Side-chain requirements for a minibinder against a bacterial toxin 24 domain

A binder for this site must cover a hydrophobic patch while accommodating the polar and charged groups around it. Valine, isoleucine and phenylalanine side chains lie on the target's strands among arginines, asparagines and an aspartate, and the neighbouring loops are largely polar. Burying nonpolar surface is generally favourable, but stripping water from a polar group is costly unless a new partner replaces it.

The target is a bacterial toxin 24 domain-containing protein from Lactobacillaceae, possibly a single domain of it: MKNKDYNYLHNLPKSTDKNHLFCAPFGKQTSFKGTGTLDPNENFRVVQNRKGHRRNNNLTYILFYKQNNIMIRIDINGQRHEGIETPHVHIFDETHNNGLEAIPLSKLPNYDTTDDVVQSLCEFLKYNNFNTKGLMISPSTA

The starting design is an 87-residue helical minibinder: QEMTRRERLRRLQRLLRQYEAALERGDDEEARAIIEEMIREFADDEDFDDDLDFYINRMRDSLEDGDIDLVRAFLKQALRRVRSALQ

Here is the predicted structure of the unmutated complex.
């Protein structure tokens, strides 16, 4: 999408449609619907994927605008170690060649690169300007 | 004997378009058959394309979940990636 459209949508105040989100079970994916706080016609979907595409566990976040307009994909690839790996971000604006380029997640200012399933979902929502006040996020087994 | 990368991309593009048509018809059996073919031929090849591997797997898992809107979203991304790789 054009840089102007990405910046508008990225910074648009959003709310999740539900106040209690359950993370995907291990090896699964789930999604959460969102809406512009001041514009109910602006619809979003957040995907949390915990299924690796080969044999590795993965933690991936995707934001869609409306049905199929991808905005951003964050791949977090933590493997047993606490330390933050250098995960990748695909930003689907013109500056990043509509998501064909990946950049290190460390390039996103103030982004907490935790691989905790609950905390990483909260961070992804905050980065994309979702209101998280009063939001409950639970692991799938809670 | 072996297909070139460009020939493989054009075959995948044809399969993705056939998959799109099967979804439009609501032909779930054909859609499942096509996506399993794409997985077998493309998704586990480390030297082919990591993004296409990711999107095709997201399509299969979303289809298994019955989330057709996500299937279409990832299909769109797979088609965009193939088109870009063919440029």
């Amino acid at each position: 999408m054009k840089n102007k459209d990405y910046n508008y949508l990225h910074n648009l105040p959003k709310s999740t449609d539900k106040n209690h989100l359950f993370c995907a079970p291990f090896g699964k994916q789930t999604s959460f619907k969102g809406t512009g706080t001041l514009d109910p016609n602006e619809n979003f979907r957040v995907v949390q994927n915990r299924k690796g595409h080969r044999r590795n566990n993965n933690l991936t976040y995707i934001l869609f605008y409306k049905q199929n307009n991808i905005m951003i994909r964050i791949d977090i690839n933590g493997q047993r170690h606490e330390g933050i790996e250098t995960p990748h971000v695909h930003i689907f604006d013109e500056t990043h060649n509509n998501g064909l380029e990946a950049i290190p997640l460390s390039k996103l200012p103030n982004y907490d690169t935790t691989d905790d399933v609950v905390q990483s979902l909260c961070e992804f929502l905050k980065y994309n300007n979702f209101n998280t006040k009063g939001l409950m996020i639970s692991p799938s087994t809670a | 004997q072996e297909m070139t990368r460009r020939e493989r991309l054009r075959r995948l593009q044809r399969l993705l378009r056939q998959y799109e048509a099967a979804l439009e018809r609501g032909d779930d059996e054909e859609a499942r058959a096509i996506i399993e073919e794409m997985i077998r031929e493309f998704a586990d090849d480390e030297d082919f394309d990591d993004d296409l591997d990711f999107y095709i797997n997201r399509m299969r898992d979303s289809l298994e979940d019955g989330d057709i809107d996500l299937v279409r979203a990832f299909l769109k991304q797979a088609l965009r990636r193939v088109r870009s790789a063919l440029q």

All structures and outcomes described here are model predictions, and none has been checked by experiment. Helices 3 and 4 of the binder supply most of the starting interface. Every mutation is in the binder, and each trial is compared with the parent sequence, the best design up to that point.

Trial 1. The helix 4 mutation p.Gln77Tyr is predicted to bind more tightly. Glutamine rests only against target Ile70, whereas tyrosine also reaches Asn69 and Phe92 and hydrogen-bonds to the Ile70 backbone. An aromatic ring with a polar tip plausibly suits this mixture of nonpolar side chains and exposed backbone. Tyr77 enters the parent sequence.

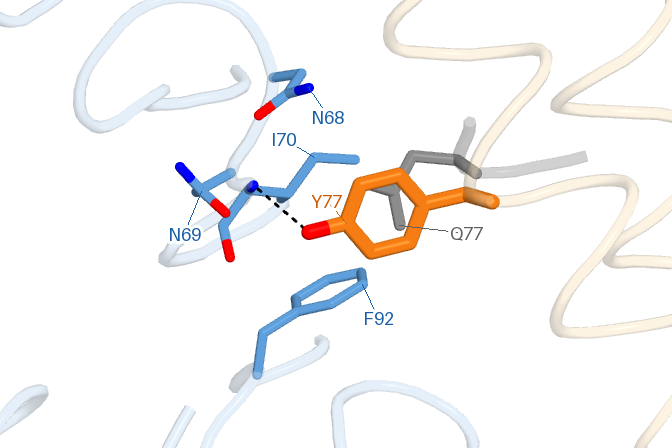
Close-up of p.Gln77Tyr with target Asn68, Asn69, Ile70 and Phe92, showing the old side chain in gray, the new one in orange and target residues in blue. Dashes in these pictures mark polar contacts in a single prediction; the discussion ignores those that don't recur across predictions.

Trial 2. Together, p.Phe54Lys and p.Tyr55Ser in helix 3 and p.Leu70Glu in helix 4 give a large predicted loss. Lys54 trades contact with target Thr60, Ile62 and Arg73 for a salt bridge to Asp75. Glu70 pairs with target Arg45 but leaves Val47, while position 55 remains marginal. The binder also shifts, and the new ion pairs apparently cannot repay the lost nonpolar burial.

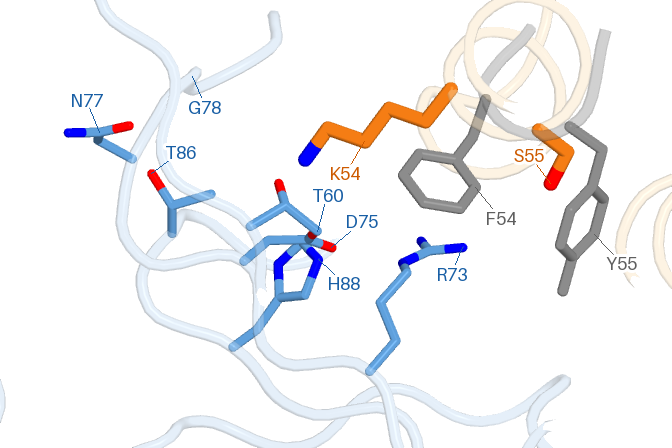
Close-up of p.Phe54Lys and p.Tyr55Ser with target Thr60, Arg73 and Asp75 among the residues drawn.

Trial 3. A variant with p.Phe54Leu in helix 3 and p.Leu70Phe and p.Ala73Val in helix 4 scores far below the parent sequence. Leu54 retains target Arg73 but loses Thr60 and Ile62, and the larger residues at 70 and 73 find no new partners. Hydrophobicity alone seems insufficient, although the effects cannot be separated.

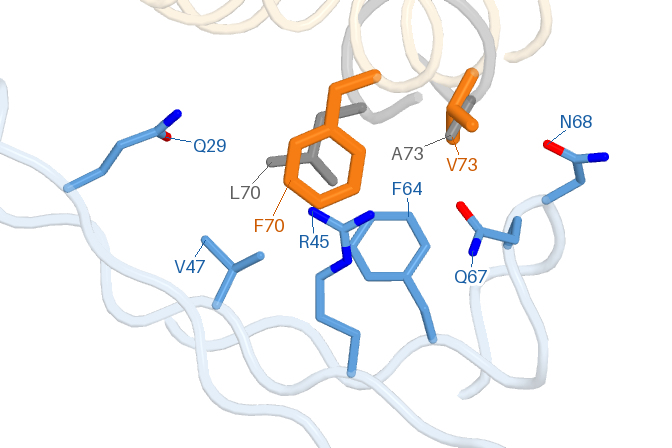
Close-up of p.Leu70Phe and p.Ala73Val with target Arg45, Val47, Phe64 and Asn68.

Trial 4. With p.Asp45His, in the loop before helix 3, predicted binding is essentially unchanged. Both side chains only graze target Arg54, which may explain why the negative charge is dispensable. The mutation is not kept.

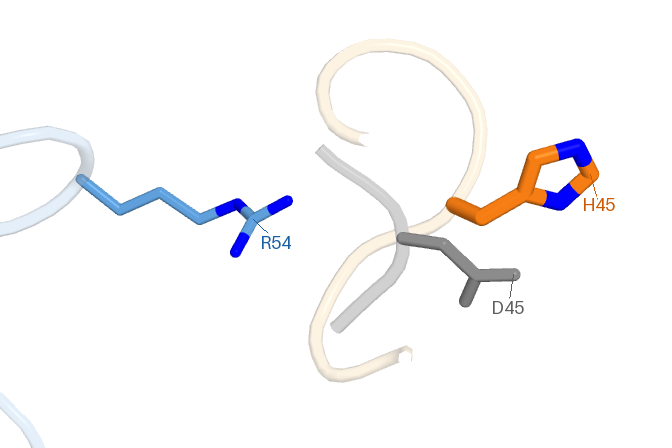
Close-up of p.Asp45His with target Arg54.

Trial 5. The mutation p.Tyr77Trp in helix 4 is predicted to destabilize the complex. Tryptophan still lies against target Asn69, Ile70 and Phe92, but its backbone hydrogen bond goes to Asn68 instead of Ile70. Binder Lys76 meanwhile loses its own bond to the Asn68 backbone. Tyrosine's size and hydroxyl position probably fit better.

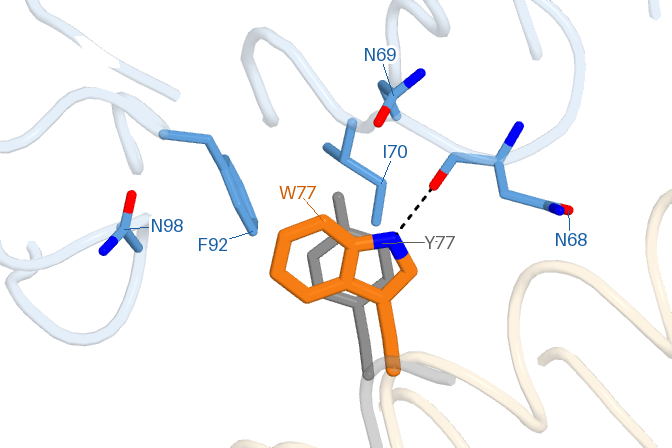
Close-up of p.Tyr77Trp with target Asn68, Asn69, Ile70, Phe92 and Asn98.

Trial 6. In helix 2, p.Phe42Val produces no appreciable predicted gain or loss. Phenylalanine has no persistent target contact, and the variant adds a hydrogen bond from its backbone to target Arg54. That bond does not involve the valine side chain and seems to contribute little. Phe42 stays.

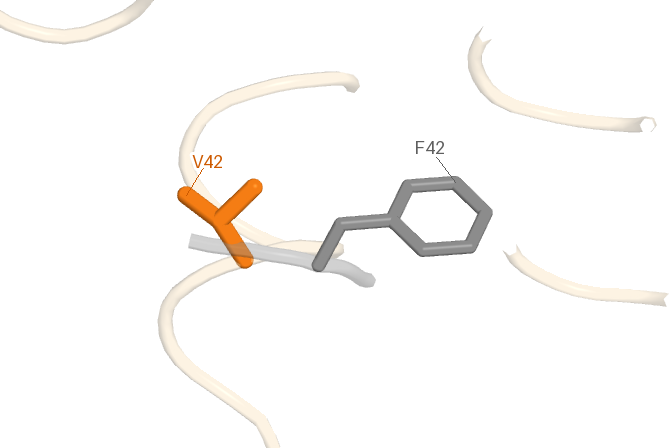
Close-up of p.Phe42Val, with no target residue near enough to be drawn.

Trial 7. Predicted binding is sharply reduced by p.Arg58Thr and p.Ser62Thr in helix 3 with p.Lys76Leu in helix 4. Thr58 keeps a hydrogen bond to target Asn49 but loses Gln29, to which Thr62 still bonds. Leucine cannot reproduce the hydrogen bonds of Lys76 to target Asn68 and Asn69. Removing long hydrogen-bond donors from these amide-rich edges is a plausible cause.

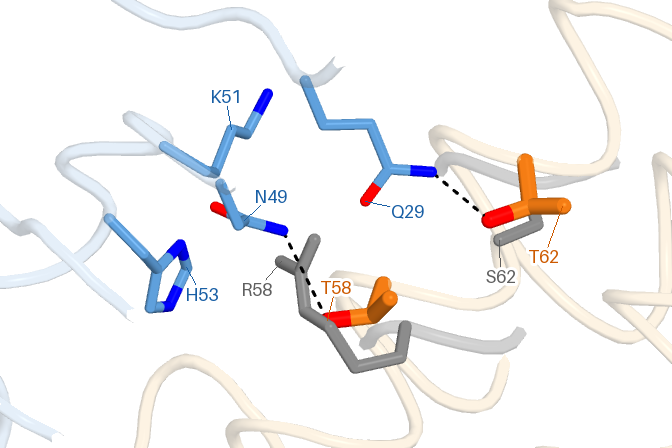
Close-up of p.Arg58Thr and p.Ser62Thr with target Gln29, Asn49, Lys51 and His53.

Trial 8. Combining p.Asp50Ser and p.Arg58Tyr in helix 3 with p.Phe74Glu in helix 4 gives a predicted loss. Ser50 hydrogen-bonds to target His81 in place of the aspartate's bond to the Glu82 backbone. Tyr58 gives up hydrogen bonds to target Gln29 and Asn49 but reaches Thr60 and Ile62. Glu74 abandons target Ile62 and Phe64, a nonpolar surface ill suited to a carboxylate, and this may outweigh the new contacts.

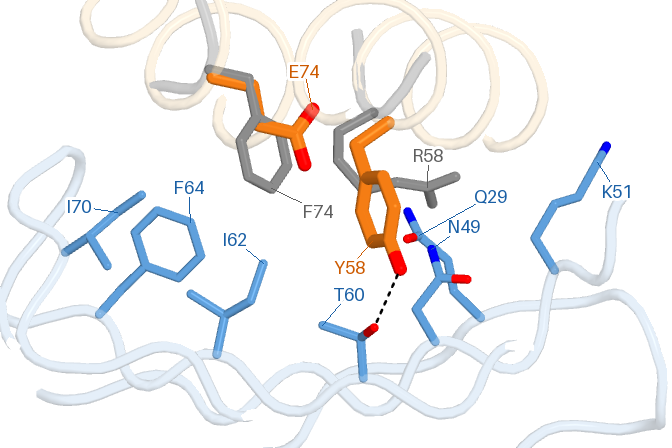
Close-up of p.Arg58Tyr and p.Phe74Glu with target Gln29, Asn49, Thr60, Ile62 and Phe64.

Trial 9. On its own, p.Phe54Glu in helix 3 is predicted to bind much more weakly. Glutamate keeps contact with target Thr60, loses Ile62 and Arg73, and brings a negative charge close to Asp75. This single mutation shows that position 54 matters greatly, probably through both lost burial and charge repulsion.

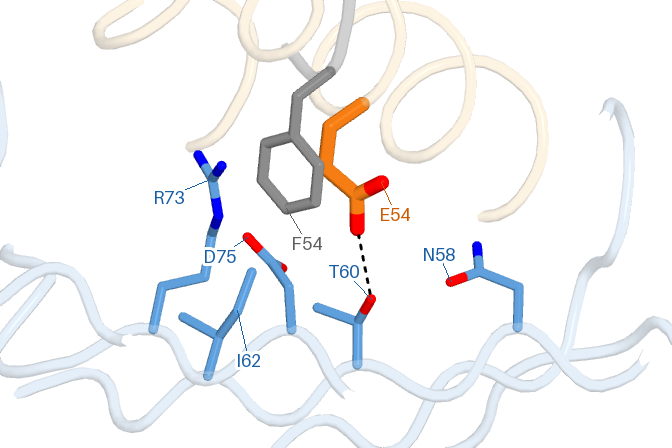
Close-up of p.Phe54Glu with target Thr60, Ile62, Arg73 and Asp75.

Trial 10. The helix 4 variant p.Ala73Ser scores below the parent sequence. Serine preserves alanine's contacts with target Phe64 and Asn68 and adds a hydrogen bond to the Gln67 backbone, so the contacts do not explain the result. Desolvating a hydroxyl beside an aromatic ring may cost more than the bond returns.

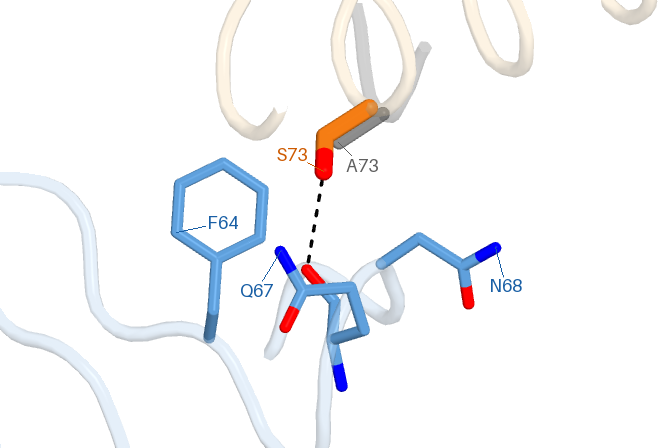
Close-up of p.Ala73Ser with target Phe64, Gln67 and Asn68.

Trial 11. The loop mutation p.Asp45Tyr, with p.Arg58Ser in helix 3 and p.Leu70Trp in helix 4, is predicted to destabilize the complex severely. Position 45 stays peripheral, while Ser58 loses the hydrogen bonds to target Gln29 and Asn49. Trp70 retains leucine's partners and extends to target Ser31, but binder Lys76 and Tyr77 lose some contact. Either the shortened residue or the bulky indole could be responsible.

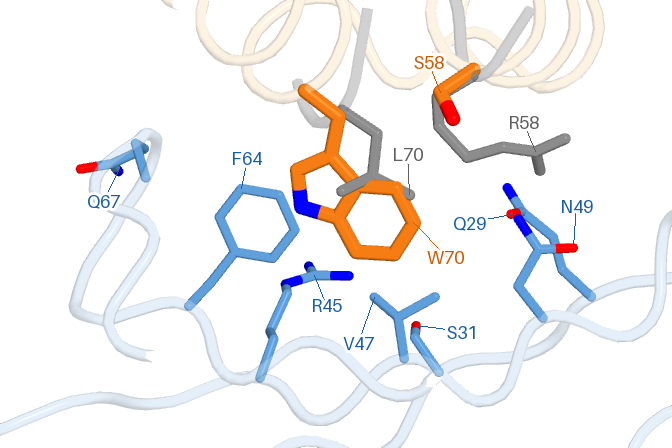
Close-up of p.Leu70Trp and p.Arg58Ser with target Gln29, Ser31, Arg45, Val47, Asn49 and Phe64.

Trial 12. With p.Phe54Tyr in helix 3, predicted binding is reduced. The ring meets the same target residues as before, Thr60, Ile62 and Arg73, so no lost contact accounts for the difference. The added hydroxyl gains no hydrogen bond to the target and may be partly buried without compensation.

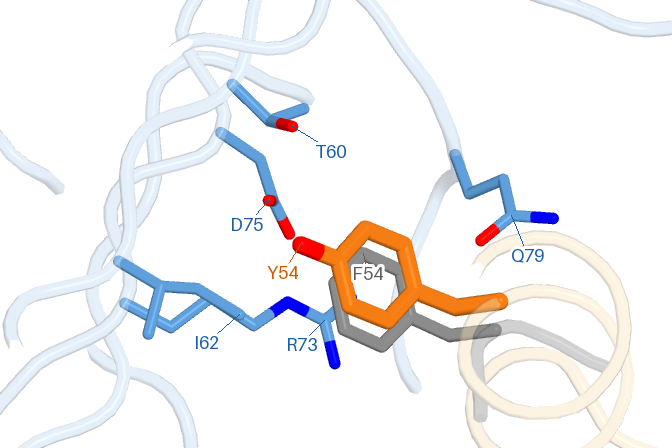
Close-up of p.Phe54Tyr with target Thr60, Ile62, Arg73, Asp75 and Gln79.

Trial 13. A large predicted loss follows p.Phe54Val, p.Arg58Ile and p.Ser62Gln, all in helix 3. Valine only brushes target Thr60 and no longer reaches Ile62 or Arg73. Ile58 lies against target Gln29 and Asn49 without hydrogen-bonding to them, while Gln62 maintains the bond to Gln29. The result is consistent with a need for the phenyl ring at 54, though it does not isolate it.

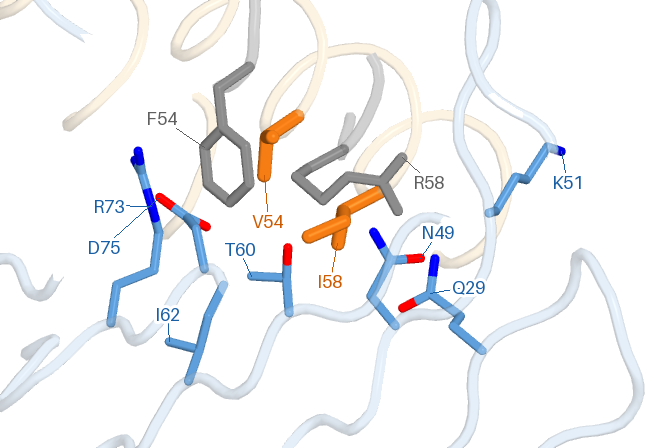
Close-up of p.Arg58Ile and p.Phe54Val with target Gln29, Asn49, Thr60, Ile62 and Arg73.

Trial 14. A design carrying p.Glu30Arg in helix 2, p.Asn57Tyr in helix 3 and p.Tyr77Gln in helix 4 is predicted to bind more weakly. Position 30 has no lasting target contact, and Tyr57 settles against target His53. Gln77 bonds to the target's Asn68 backbone but forfeits Asn69, Phe92 and the Ile70 backbone bond. This reversal of trial 1 is the likeliest cause.

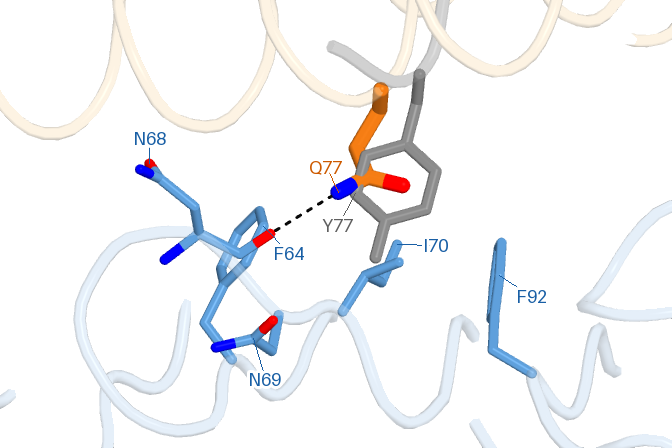
Close-up of p.Tyr77Gln with target Phe64, Asn68, Asn69, Ile70 and Phe92.

Trial 15. Taken alone, p.Asn57Tyr in helix 3 scores about level with the parent sequence. Tyrosine turns a glancing contact with target His53 into a firm one, but binder Arg58 loses its hydrogen bonds to target Gln29 and Asn49, and these effects may cancel. The mutation is not kept, and its neutrality supports position 77 as the source of the preceding loss.

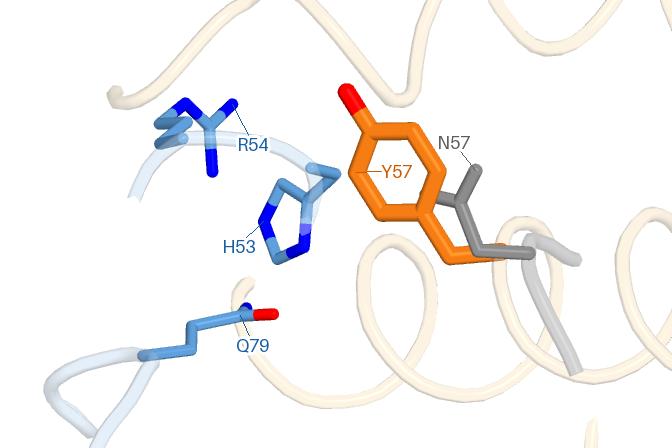
Close-up of p.Asn57Tyr with target His53, Arg54 and Gln79.

Trial 16. Predicted binding is improved by p.Arg8Ala in helix 1, p.Ser62Asn in helix 3 and p.Ala73Gly in helix 4. Position 8 makes no stable target contact, and Asn62 preserves the hydrogen bond to target Gln29. Glycine loses most of alanine's contact with target Phe64 and Asn68, while binder Phe74 now reaches target Ile70. Removing the methyl group may let helix 4 sit more snugly, but no single mutation can be credited. All three join the parent sequence.

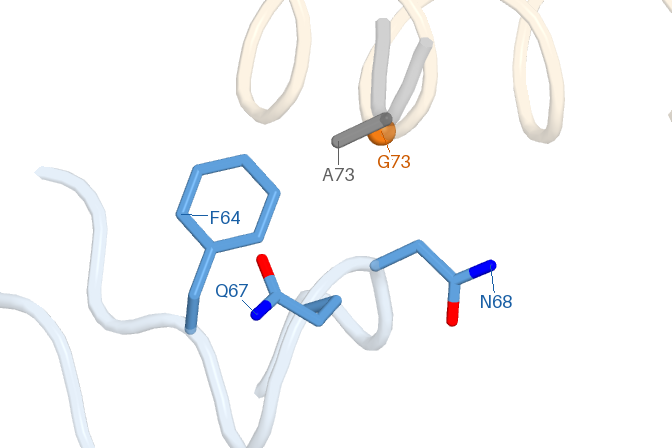
Close-up of p.Ala73Gly with target Phe64, Gln67 and Asn68.

Trial 17. With p.Asp44Ser in helix 2 and p.Leu70Phe and p.Phe74Leu in helix 4, the design scores far below the parent sequence. Position 44 remains at the fringe of target Arg54, and Phe70 keeps leucine's partners. Leu74 loses target Ile62 and Ile70 and scarcely reaches Phe64. Exchanging the aromatic and aliphatic side chains probably leaves this hydrophobic patch poorly filled.

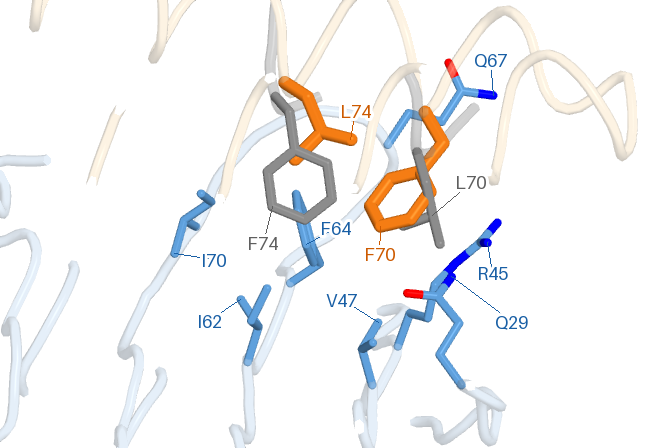
Close-up of p.Leu70Phe and p.Phe74Leu with target Arg45, Val47, Ile62, Phe64 and Ile70.

Trial 18. Together, p.Asp53Glu and p.Asn57Tyr in helix 3 and p.Arg80Gln in helix 4 are predicted to stabilize the complex. The longer Glu53 forms a salt bridge with target Arg54, which aspartate only skims in the parent sequence. Tyr57 keeps contact with target His53 but loses asparagine's hydrogen bond. Gln80 replaces an unengaged arginine, touching target Leu100 and hydrogen-bonding to the side chain and backbone of Asn98. Since Tyr57 is neutral in trial 15, positions 53 and 80 are the likelier contributors. All three mutations are kept.

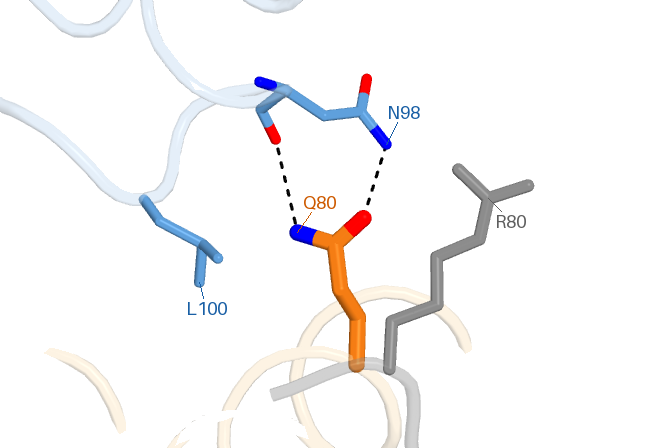
Close-up of p.Arg80Gln with target Asn98 and Leu100.

The best design carries p.Arg8Ala, p.Asp53Glu, p.Asn57Tyr, p.Ser62Asn, p.Ala73Gly, p.Gln77Tyr and p.Arg80Gln. It scores far above the starting design, and its interface is predicted with confidence.

Its sequence is: QEMTRREALRRLQRLLRQYEAALERGDDEEARAIIEEMIREFADDEDFDDDLEFYIYRMRDNLEDGDIDLVRGFLKYALQRVRSALQ

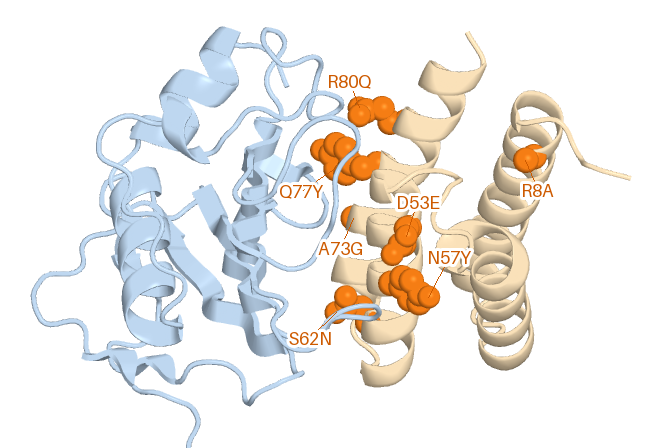
The whole final complex, with the target in pale blue, the binder in pale orange and side chains that differ from the start as orange spheres.

The predictions favour a closely fitted hydrophobic centre. Binder position 54 prefers phenylalanine against target Thr60, Ile62 and Arg73, and position 77 prefers tyrosine, which meets target Phe92 and bonds to the Ile70 backbone. Binder Phe74 and Leu70 cover the patch around target Val47, Ile62 and Phe64, although the evidence for them comes only from combined mutations. Position 73 appears to suit a very small residue without a hydroxyl.

Around this centre, the predictions favour polar side chains long enough to reach their partners. Binder Asp51, Glu53, Asp61 and Asp67 pair with target Arg73, Arg54, Lys51 and Arg45, respectively. Binder Arg58 and Asn62 bond to target Gln29, Lys76 to Asn69, and Gln80 to Asn98, though none of these is tested alone. Positions 42 and 45 tolerate the single mutations tried. The changes to avoid are charged or smaller residues at 54 and 74, an added hydroxyl at 54 or 73, tryptophan at 77 and, less certainly, replacement of Leu70 or Arg58. An extra hydrogen bond or salt bridge does not by itself ensure a predicted gain, least of all where nonpolar contact is given up to make it.